Designing a minibinder against the colanic acid biosynthesis acetyltransferase WcaF

The target, WcaF from Enterobacteriaceae (possibly one domain of it): MQSQHFTINATPIVIGEKCWLATDVFVAPGVTIGNGTVVGARSSVFKSLPANVVCRGNPAVVIRERVETE

The starting binder, 80 residues long: MSPEEIADEFRNALENRDRNALRRLMIAPSPEDIDRLIARAAEGPHYYEAIPMRDGYLLLMARDEKSGPPGARAYLLVRR

Backbone model:
Amino acid sequence: MQSQHFTINATPIVIGEKCWLATDVFVAPGVTIGNGTVVGARSSVFKSLPANVVCRGNPAVVIRERVETE
Amino acid sequence: MSPEEIADEFRNALENRDRNALRRLMIAPSPEDIDRLIARAAEGPHYYEAIPMRDGYLLLMARDEKSGPPGARAYLLVRR
């Protein structure tokens, strides 16, 4: 599966495969969220996030690495 | 239903302040989530786009470029 792309304000936002974004998450223009990353509710993502991490907050920060079960 | 149809339903629910419709569309929203969403939608014009995801739809609500900070807010919507 390929990453999903969309353009907001002429600047792309890229959300990787298998990500989980909870409700009311802000994503700034030009941000890429790496594959498998989890973003907690009401977080604000101003910088690109690496793959396979759990993030939350305003500004969103990496809390820990995500542990895959499969 | 198509992503365009879901985005239109979400937009209409917000414009009409239809809390029941929002509860049906969103995954487990709190009353505060709905209140905040309605208030944000009322701040000015927005663009809406729904993206099908494995676990449902990711609804993006983006501000008009002229009306505030650029970026999008993401909301999880149900998949039928």
């Amino acid at each position: 599966m390929q990453s999903q792309h969309f353009t907001i304000n002429a600047t792309p936002i890229v959300i990787g495969e298998k990500c989980w974004l909870a409700t009311d998450v802000f994503v700034a223009p030009g941000v890429t969220i790496g594959n498998g990353t989890v973003v907690g509710a009401r977080s604000s993502v101003f910088k690109s996030l690496p793959a396979n991490v759990v993030c939350r907050g305003n500004p969103a920060v990496v809390i820990r690495e995500r542990v895959e079960t499969e | 239903m198509s992503p365009e149809e879901i985005a239109d339903e979400f937009r209409n629910a917000l414009e009409n302040r239809d809390r029941n419709a929002l509860r049906r569309l969103m995954i487990a929203p709190s009353p505060e989530d709905i209140d905040r969403l309605i208030a944000r939608a009322a701040e000015g014009p927005h663009y809406y786009e729904a993206i099908p995801m494995r676990d449902g739809y990711l609804l993006l609500m983006a501000r008009d470029e002229k009306s505030g900070p650029p970026g999008a807010r993401a909301y999880l919507l149900v998949r039928r």

The site is a set of target strands and loops. Binder strand 3 pairs with it through backbone hydrogen bonds, from Ala72 to target Val27 and from Ala74 to target Asp24 and Val25. On binder strand 2, Leu58 and Leu60 rest against target Leu21 and Phe6, while on helix 3, Asp33 and Arg36 form salt bridges with target Arg42 and Asp24.

Every structure and every effect on binding described here is predicted by computation, not measured. Each variant is made from and compared with the working design, meaning the best one so far.

Problem: What does Ile51Leu do on binder strand 1?

Solution: Predicted affinity is about the same, and the mutation is not kept. Both isomers lie against target Gln4, which suggests that either shape fits. Binder Glu49 also picks up a contact with target Phe6, to no evident benefit.

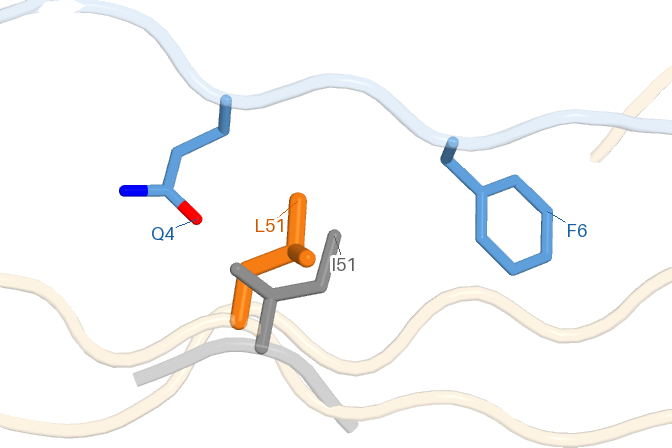
Ile51Leu near target Gln4 and Phe6, with the old side chain in gray, the new one in orange and target residues in blue. Here and below, any dashes link polar atoms that lie close in one sampled model; only those that persist from model to model count as bonds in the text.

Problem: How does Pro70Phe, in the loop before strand 3, fare?

Solution: It ranks about level, so proline stays. The proline sits against target Asn9 and Pro29, whereas phenylalanine only grazes these and target Phe26. The larger ring apparently finds no pocket to fill.

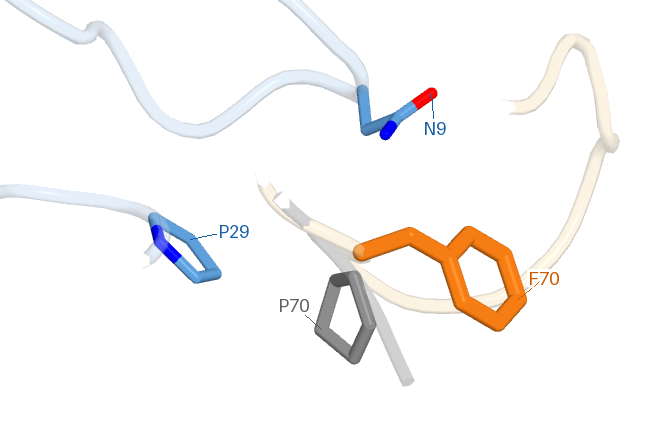
Pro70Phe beside target Asn9 and Pro29.

Problem: What follows from Ile51Leu + Leu60Ile + Ala74Val?

Solution: Predicted binding is essentially unchanged, and none of them is retained. Binder residue 51 moves from target Gln4 to Phe6, and residue 60 stays on Phe6. Val74 only brushes target Val25 and Val27, without alanine's backbone hydrogen bonds, and binder Leu58 leaves target Leu21. Individual gains and losses could be hiding one another.

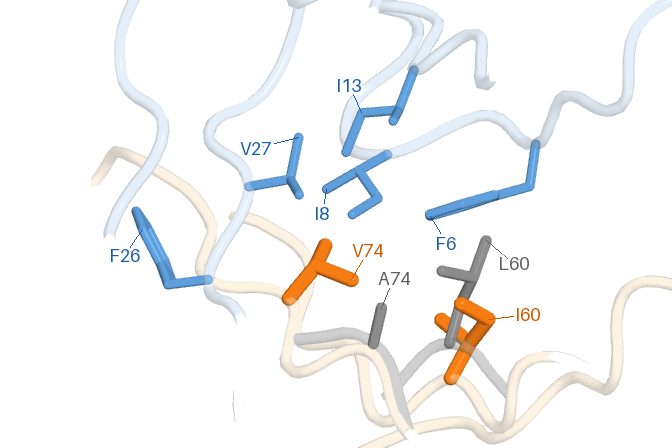
Ala74Val + Leu60Ile, with the old binder laid onto the new pose, near target Phe6, Ile8, Ile13, Phe26 and Val27.

Problem: What happens when Pro70Glu puts a charge in the loop?

Solution: The ranking hardly moves, and the starting binder remains the working design. Glutamate gives up proline's packing against target Asn9 and Pro29 and merely skims Phe26 and Pro29. With both an aromatic and an acid tolerated, this position seems to contribute little.

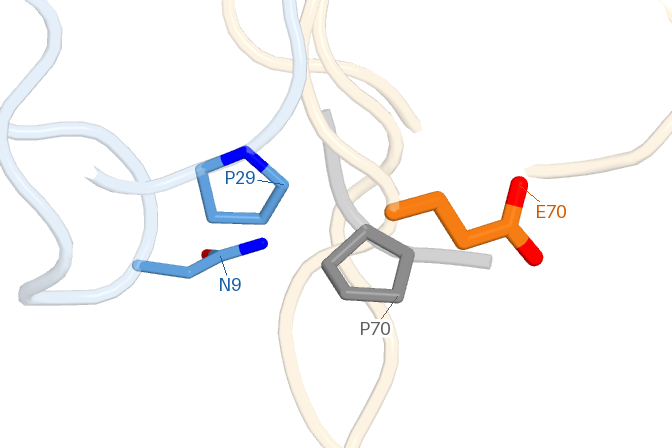
Pro70Glu with target Asn9 and Pro29.

Problem: How does Leu60Phe on strand 2 affect the complex?

Solution: It is predicted to stabilize the complex and joins the working design. Leucine contacts target Phe6, while phenylalanine reaches both Phe6 and Ile15. Binder Glu49 also settles against Phe6. The broad ring probably covers more of this hydrophobic patch, shielding it from water.

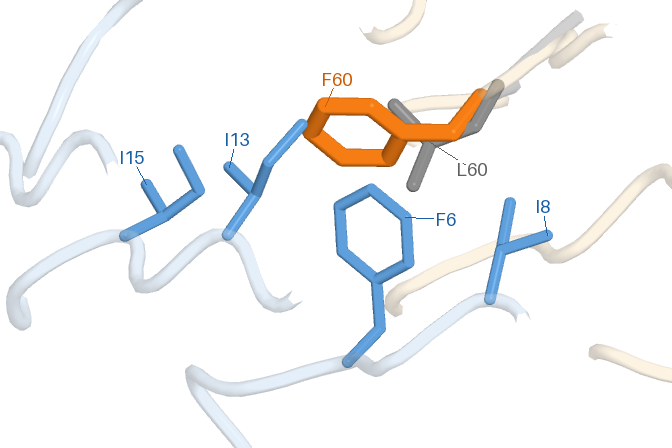
Leu60Phe among target Phe6, Ile8, Ile13 and Ile15.

Problem: What is the effect of Ala74Lys on strand 3?

Solution: The variant ranks far worse and is discarded. Alanine's backbone pairs with target Asp24 and Val25, but with lysine the binder cannot be placed reliably. A plausible cause is that a long, charged side chain would be buried among hydrophobic groups, where it loses its contact with water.

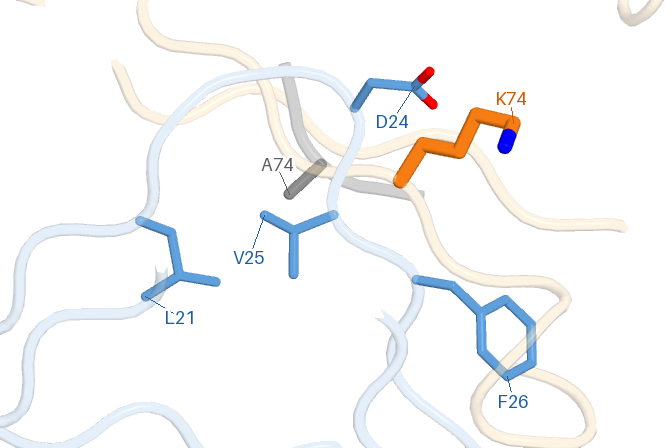
Ala74Lys, laid onto the earlier design's pose, near target Leu21, Asp24, Val25 and Phe26.

Problem: What comes of the loop mutations Met53Leu + Pro70Val + Gly71Ser?

Solution: Predicted affinity is much lower, so all are dropped. Beforehand, Met53 lightly touches target Cys19, and Pro70 and Gly71 skim the target stretch from Phe26 to Pro29. Afterward, no trustworthy bound arrangement emerges. Since position 70 tolerates other residues, the loss of the small, flexible glycine is a suspect, though this variant cannot assign blame.

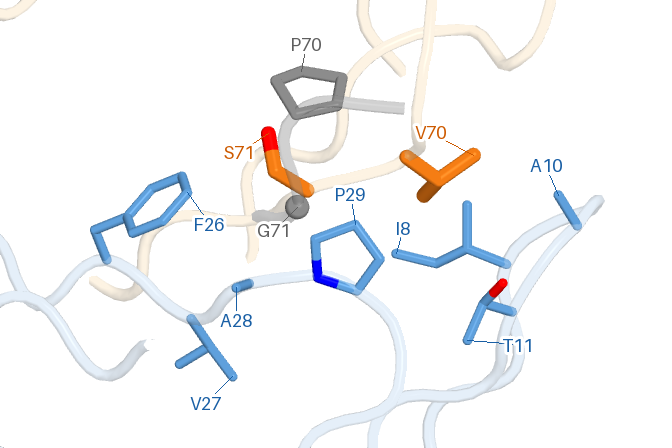
Gly71Ser + Pro70Val near target Ile8, Phe26, Val27, Ala28 and Pro29.

Problem: Where does Gly56Tyr + Ala74Val + Tyr75Phe lead?

Solution: The combination is predicted to strengthen binding and is carried forward whole. Gly56 has no lasting target contact, but Tyr56 hydrogen-bonds to the backbone of target Cys19. Val74 keeps the backbone bond to target Val25 and nestles against Ile15, Leu21 and Val27, a natural setting for a nonpolar side chain. Phe75 loses tyrosine's hydrogen bond to target Asp24. Binder Asp33 and Arg36 lose their salt bridges, and Asp33 bonds to target Thr23 instead. The gain belongs to the set, as no mutation is isolated here.

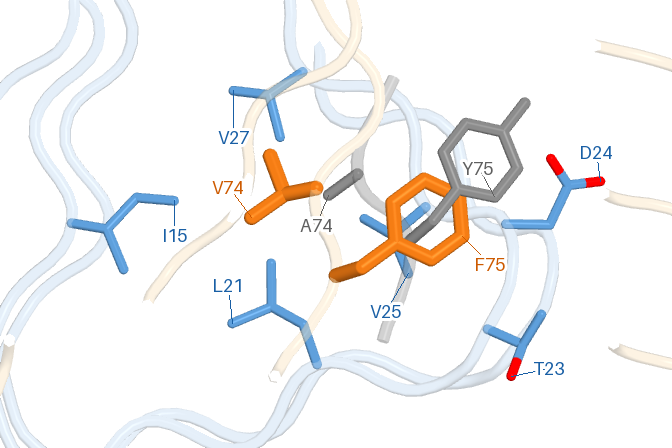
Ala74Val + Tyr75Phe with target Ile15, Leu21, Thr23, Asp24, Val25 and Val27.

Problem: How does Leu58Tyr + Phe60Ile + Pro70Gln compare?

Solution: It ranks far worse and is set aside. Binder residue 58 shifts from target Ile15 to Leu21, and Ile60 touches target Phe6 and Ile8 but misses Ile13 and Ile15, which phenylalanine covers. Gln70 trades target Pro29 for Asn9, with a backbone hydrogen bond. Uncovering the patch around Ile15 may be the cost, although the mutations are not separated.

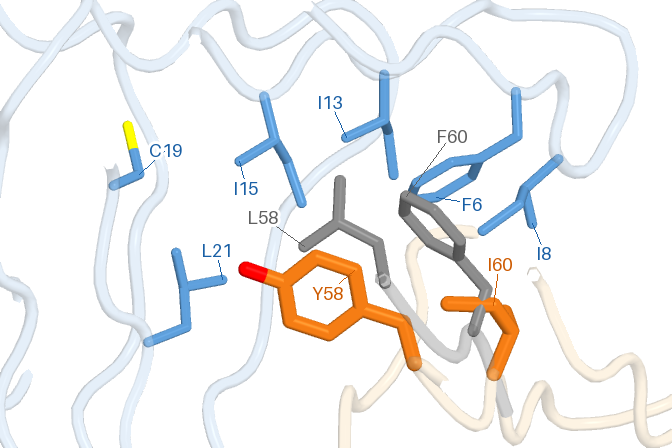
Phe60Ile + Leu58Tyr among target Phe6, Ile8, Ile13, Ile15, Cys19 and Leu21.

Problem: What does the reversion Tyr56Gly do by itself?

Solution: It is predicted to weaken binding, so tyrosine stays. The hydrogen bond to the target Cys19 backbone disappears, and binder Met53 and Arg54 let go of target Glu17. The helix 3 salt bridges return without making up the difference. Tyr56 thus appears to contribute in its own right, perhaps by anchoring its loop.

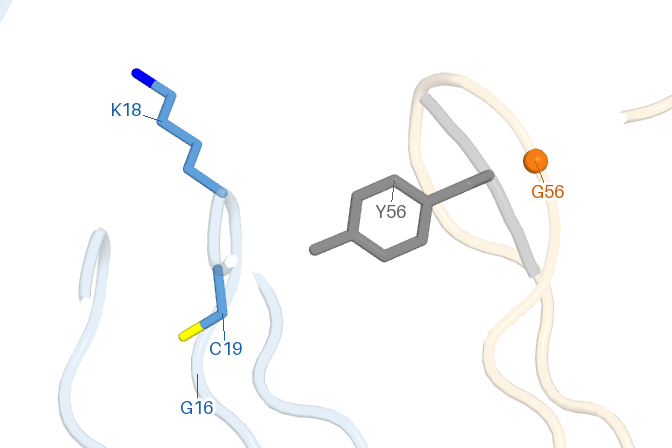
Tyr56Gly next to target Gly16, Lys18 and Cys19.

Problem: Does Ala72Gly on strand 3 change anything?

Solution: Predicted affinity is lower, and alanine is retained. Glycine preserves the backbone bond to target Val27 but has no methyl group to set against target Phe6. The binder shifts on the target, and its Ile27 leaves target Trp20. Lost packing and a more flexible strand could both play a part.

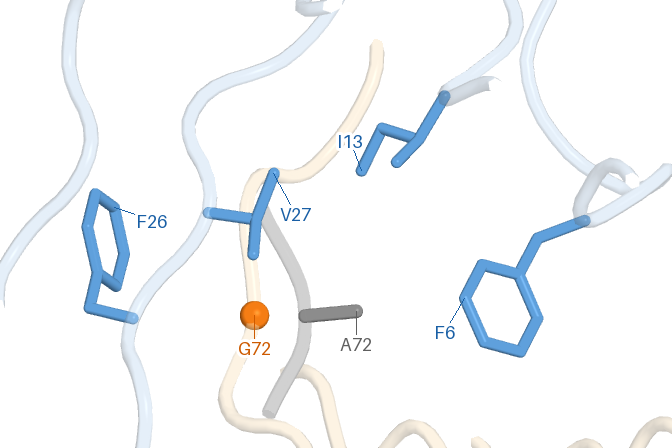
Ala72Gly near target Phe6, Ile13, Phe26 and Val27.

Problem: What does Phe60Leu do in the present working design?

Solution: It is predicted to destabilize the complex greatly and is rejected. Phenylalanine spans target Phe6, Ile13 and Ile15, whereas leucine now meets only Ile8. This agrees with the earlier gain from the opposite mutation, and the larger effect suggests that the interface has come to depend more on the ring.

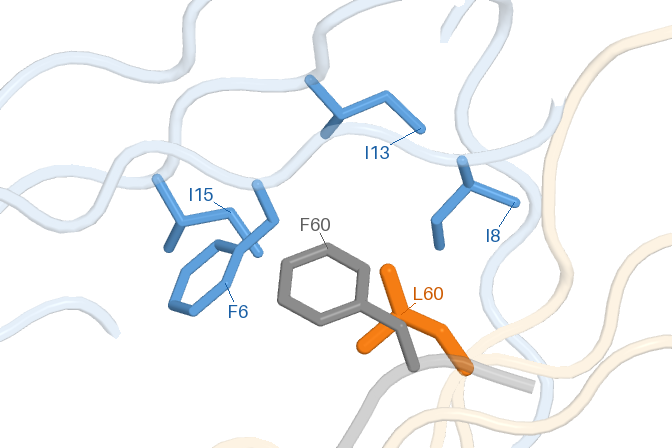
Phe60Leu with target Phe6, Ile8, Ile13 and Ile15.

Problem: How does Arg54Ser + Tyr56Gly + Val74Ala turn out?

Solution: It ranks worse, leaving the working design as it is. Ser54 removes a positive charge near target Lys18 but also loses a backbone hydrogen bond to target Glu17. Gly56 releases target Cys19, and Ala74 maintains strand pairing without valine's hydrophobic contacts. Because Tyr56Gly alone also ranks worse, the effects of the other mutations remain unclear.

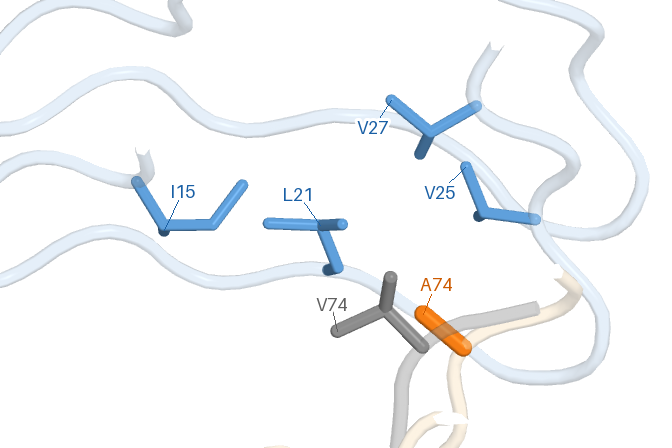
Val74Ala among target Ile15, Leu21, Val25 and Val27.

Problem: What is the result of the loop mutation Pro69Glu?

Solution: Binding is predicted to weaken, so proline remains. Proline makes only glancing contact with target Phe6's neighbourhood through no direct packing, its one light touch being on target Phe26, and glutamate has no stable partner. These contacts do not explain the result, although binder Ile51 does slip off target His5 and Phe6.

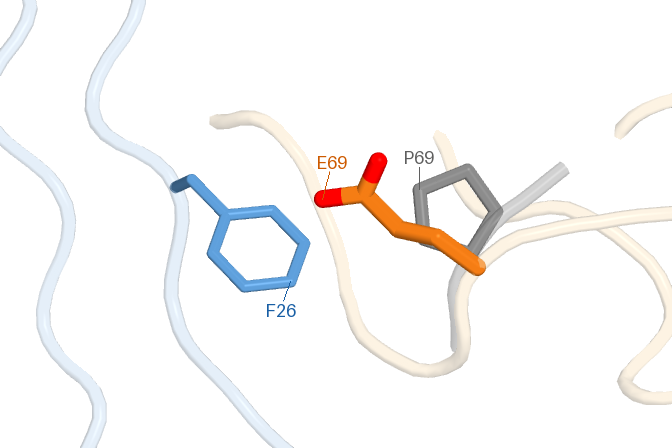
Pro69Glu beside target Phe26.

Problem: And Gly71Met, just before strand 3?

Solution: Predicted affinity is far lower, and the mutation is abandoned. Glycine lies lightly along target Ile8 and Phe26 through Pro29, while the methionine variant has no dependable placement. Both variants that replace Gly71 behave this way, suggesting that the position lacks room for a side chain or needs backbone angles that favor glycine.

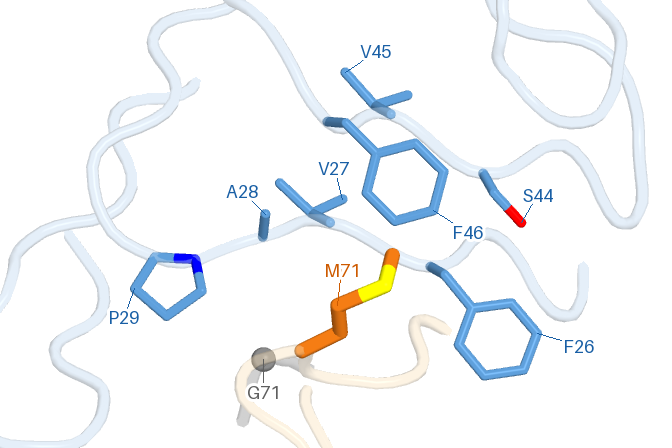
Gly71Met near target Phe26 through Pro29 and Ser44 through Phe46.

Problem: What does Leu58Phe bring to strand 2?

Solution: The variant ranks worse, and leucine is kept. Phenylalanine retains target Ile15 and adds Leu21, yet binder Ile27 loses target Trp20 and binder Asp33 loses target Thr23. Extra bulk here may improve local contact while disturbing the fit elsewhere.

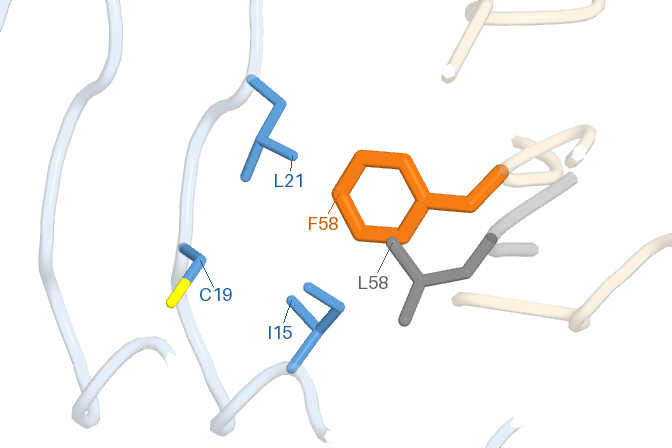
Leu58Phe with target Ile15, Cys19 and Leu21.

Problem: How does the complex respond to Leu76Pro on strand 3?

Solution: The mutation is predicted to stabilize it greatly and enters the working design. Leucine leans on target Trp20 alone, while proline fits against Trp20, Ala22 and Thr23. Binder Tyr56 also reaches Trp20, and the Asp33 and Arg36 salt bridges return, although the Asp33 hydrogen bond to target Thr23 goes. Proline often disrupts strands because it lacks an amide hydrogen. Here it lies beyond the residues that pair with the target, where its compact, rigid ring may suit the target loop.

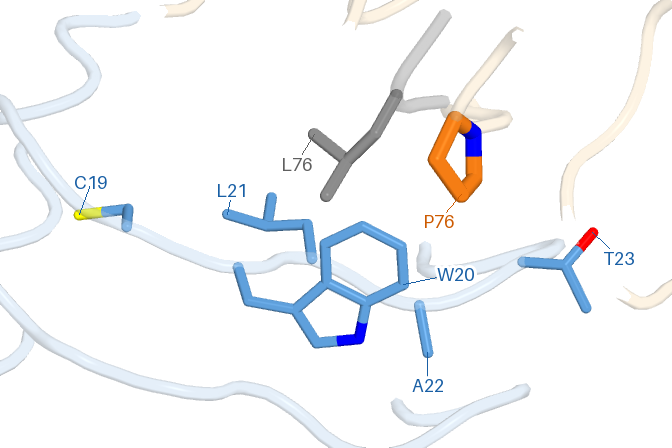
Leu76Pro near target Cys19, Trp20, Leu21, Ala22 and Thr23.

The best design overall carries Gly56Tyr + Leu60Phe + Ala74Val + Tyr75Phe + Leu76Pro. It ranks far better than the start, and its interface is predicted with confidence.

Its sequence: MSPEEIADEFRNALENRDRNALRRLMIAPSPEDIDRLIARAAEGPHYYEAIPMRDYYLLFMARDEKSGPPGARVFPLVRR

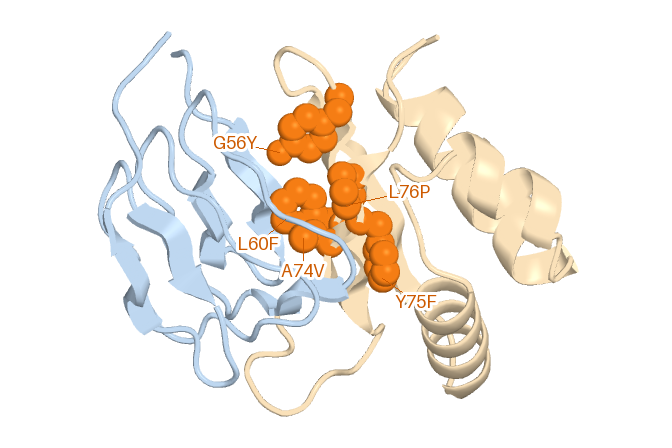
The whole final complex, with the target in pale blue, the binder in pale orange and side chains that differ from the start as orange spheres.

What, then, does this target want from a binder? The predictions favor a strand whose backbone pairs with target Asp24, Val25 and Val27, backed by closely fitted nonpolar side chains. The clearest preferences in the binder are aromatic Phe60 over target Phe6, Ile13 and Ile15, compact Pro76 against target Trp20, Ala22 and Thr23, Tyr56 bonded to the target Cys19 backbone, and small Ala72 against target Phe6. Binder Val74 and Phe75 fit this interface, but neither is tested alone.

Charged binder residues complete the modelled interface, with Arg36, Arg40 and Arg73 meeting target Asp24 and Asp33 meeting target Arg42. Some of these salt bridges also appear in variants that rank worse, so they do not seem to replace good packing.

The predictions leave some freedom at binder positions 51 and 70. They disfavor replacing Gly71, placing lysine at 74 or glutamate at 69, enlarging Leu58 to an aromatic, and shrinking the side chains at 56, 60 or 72.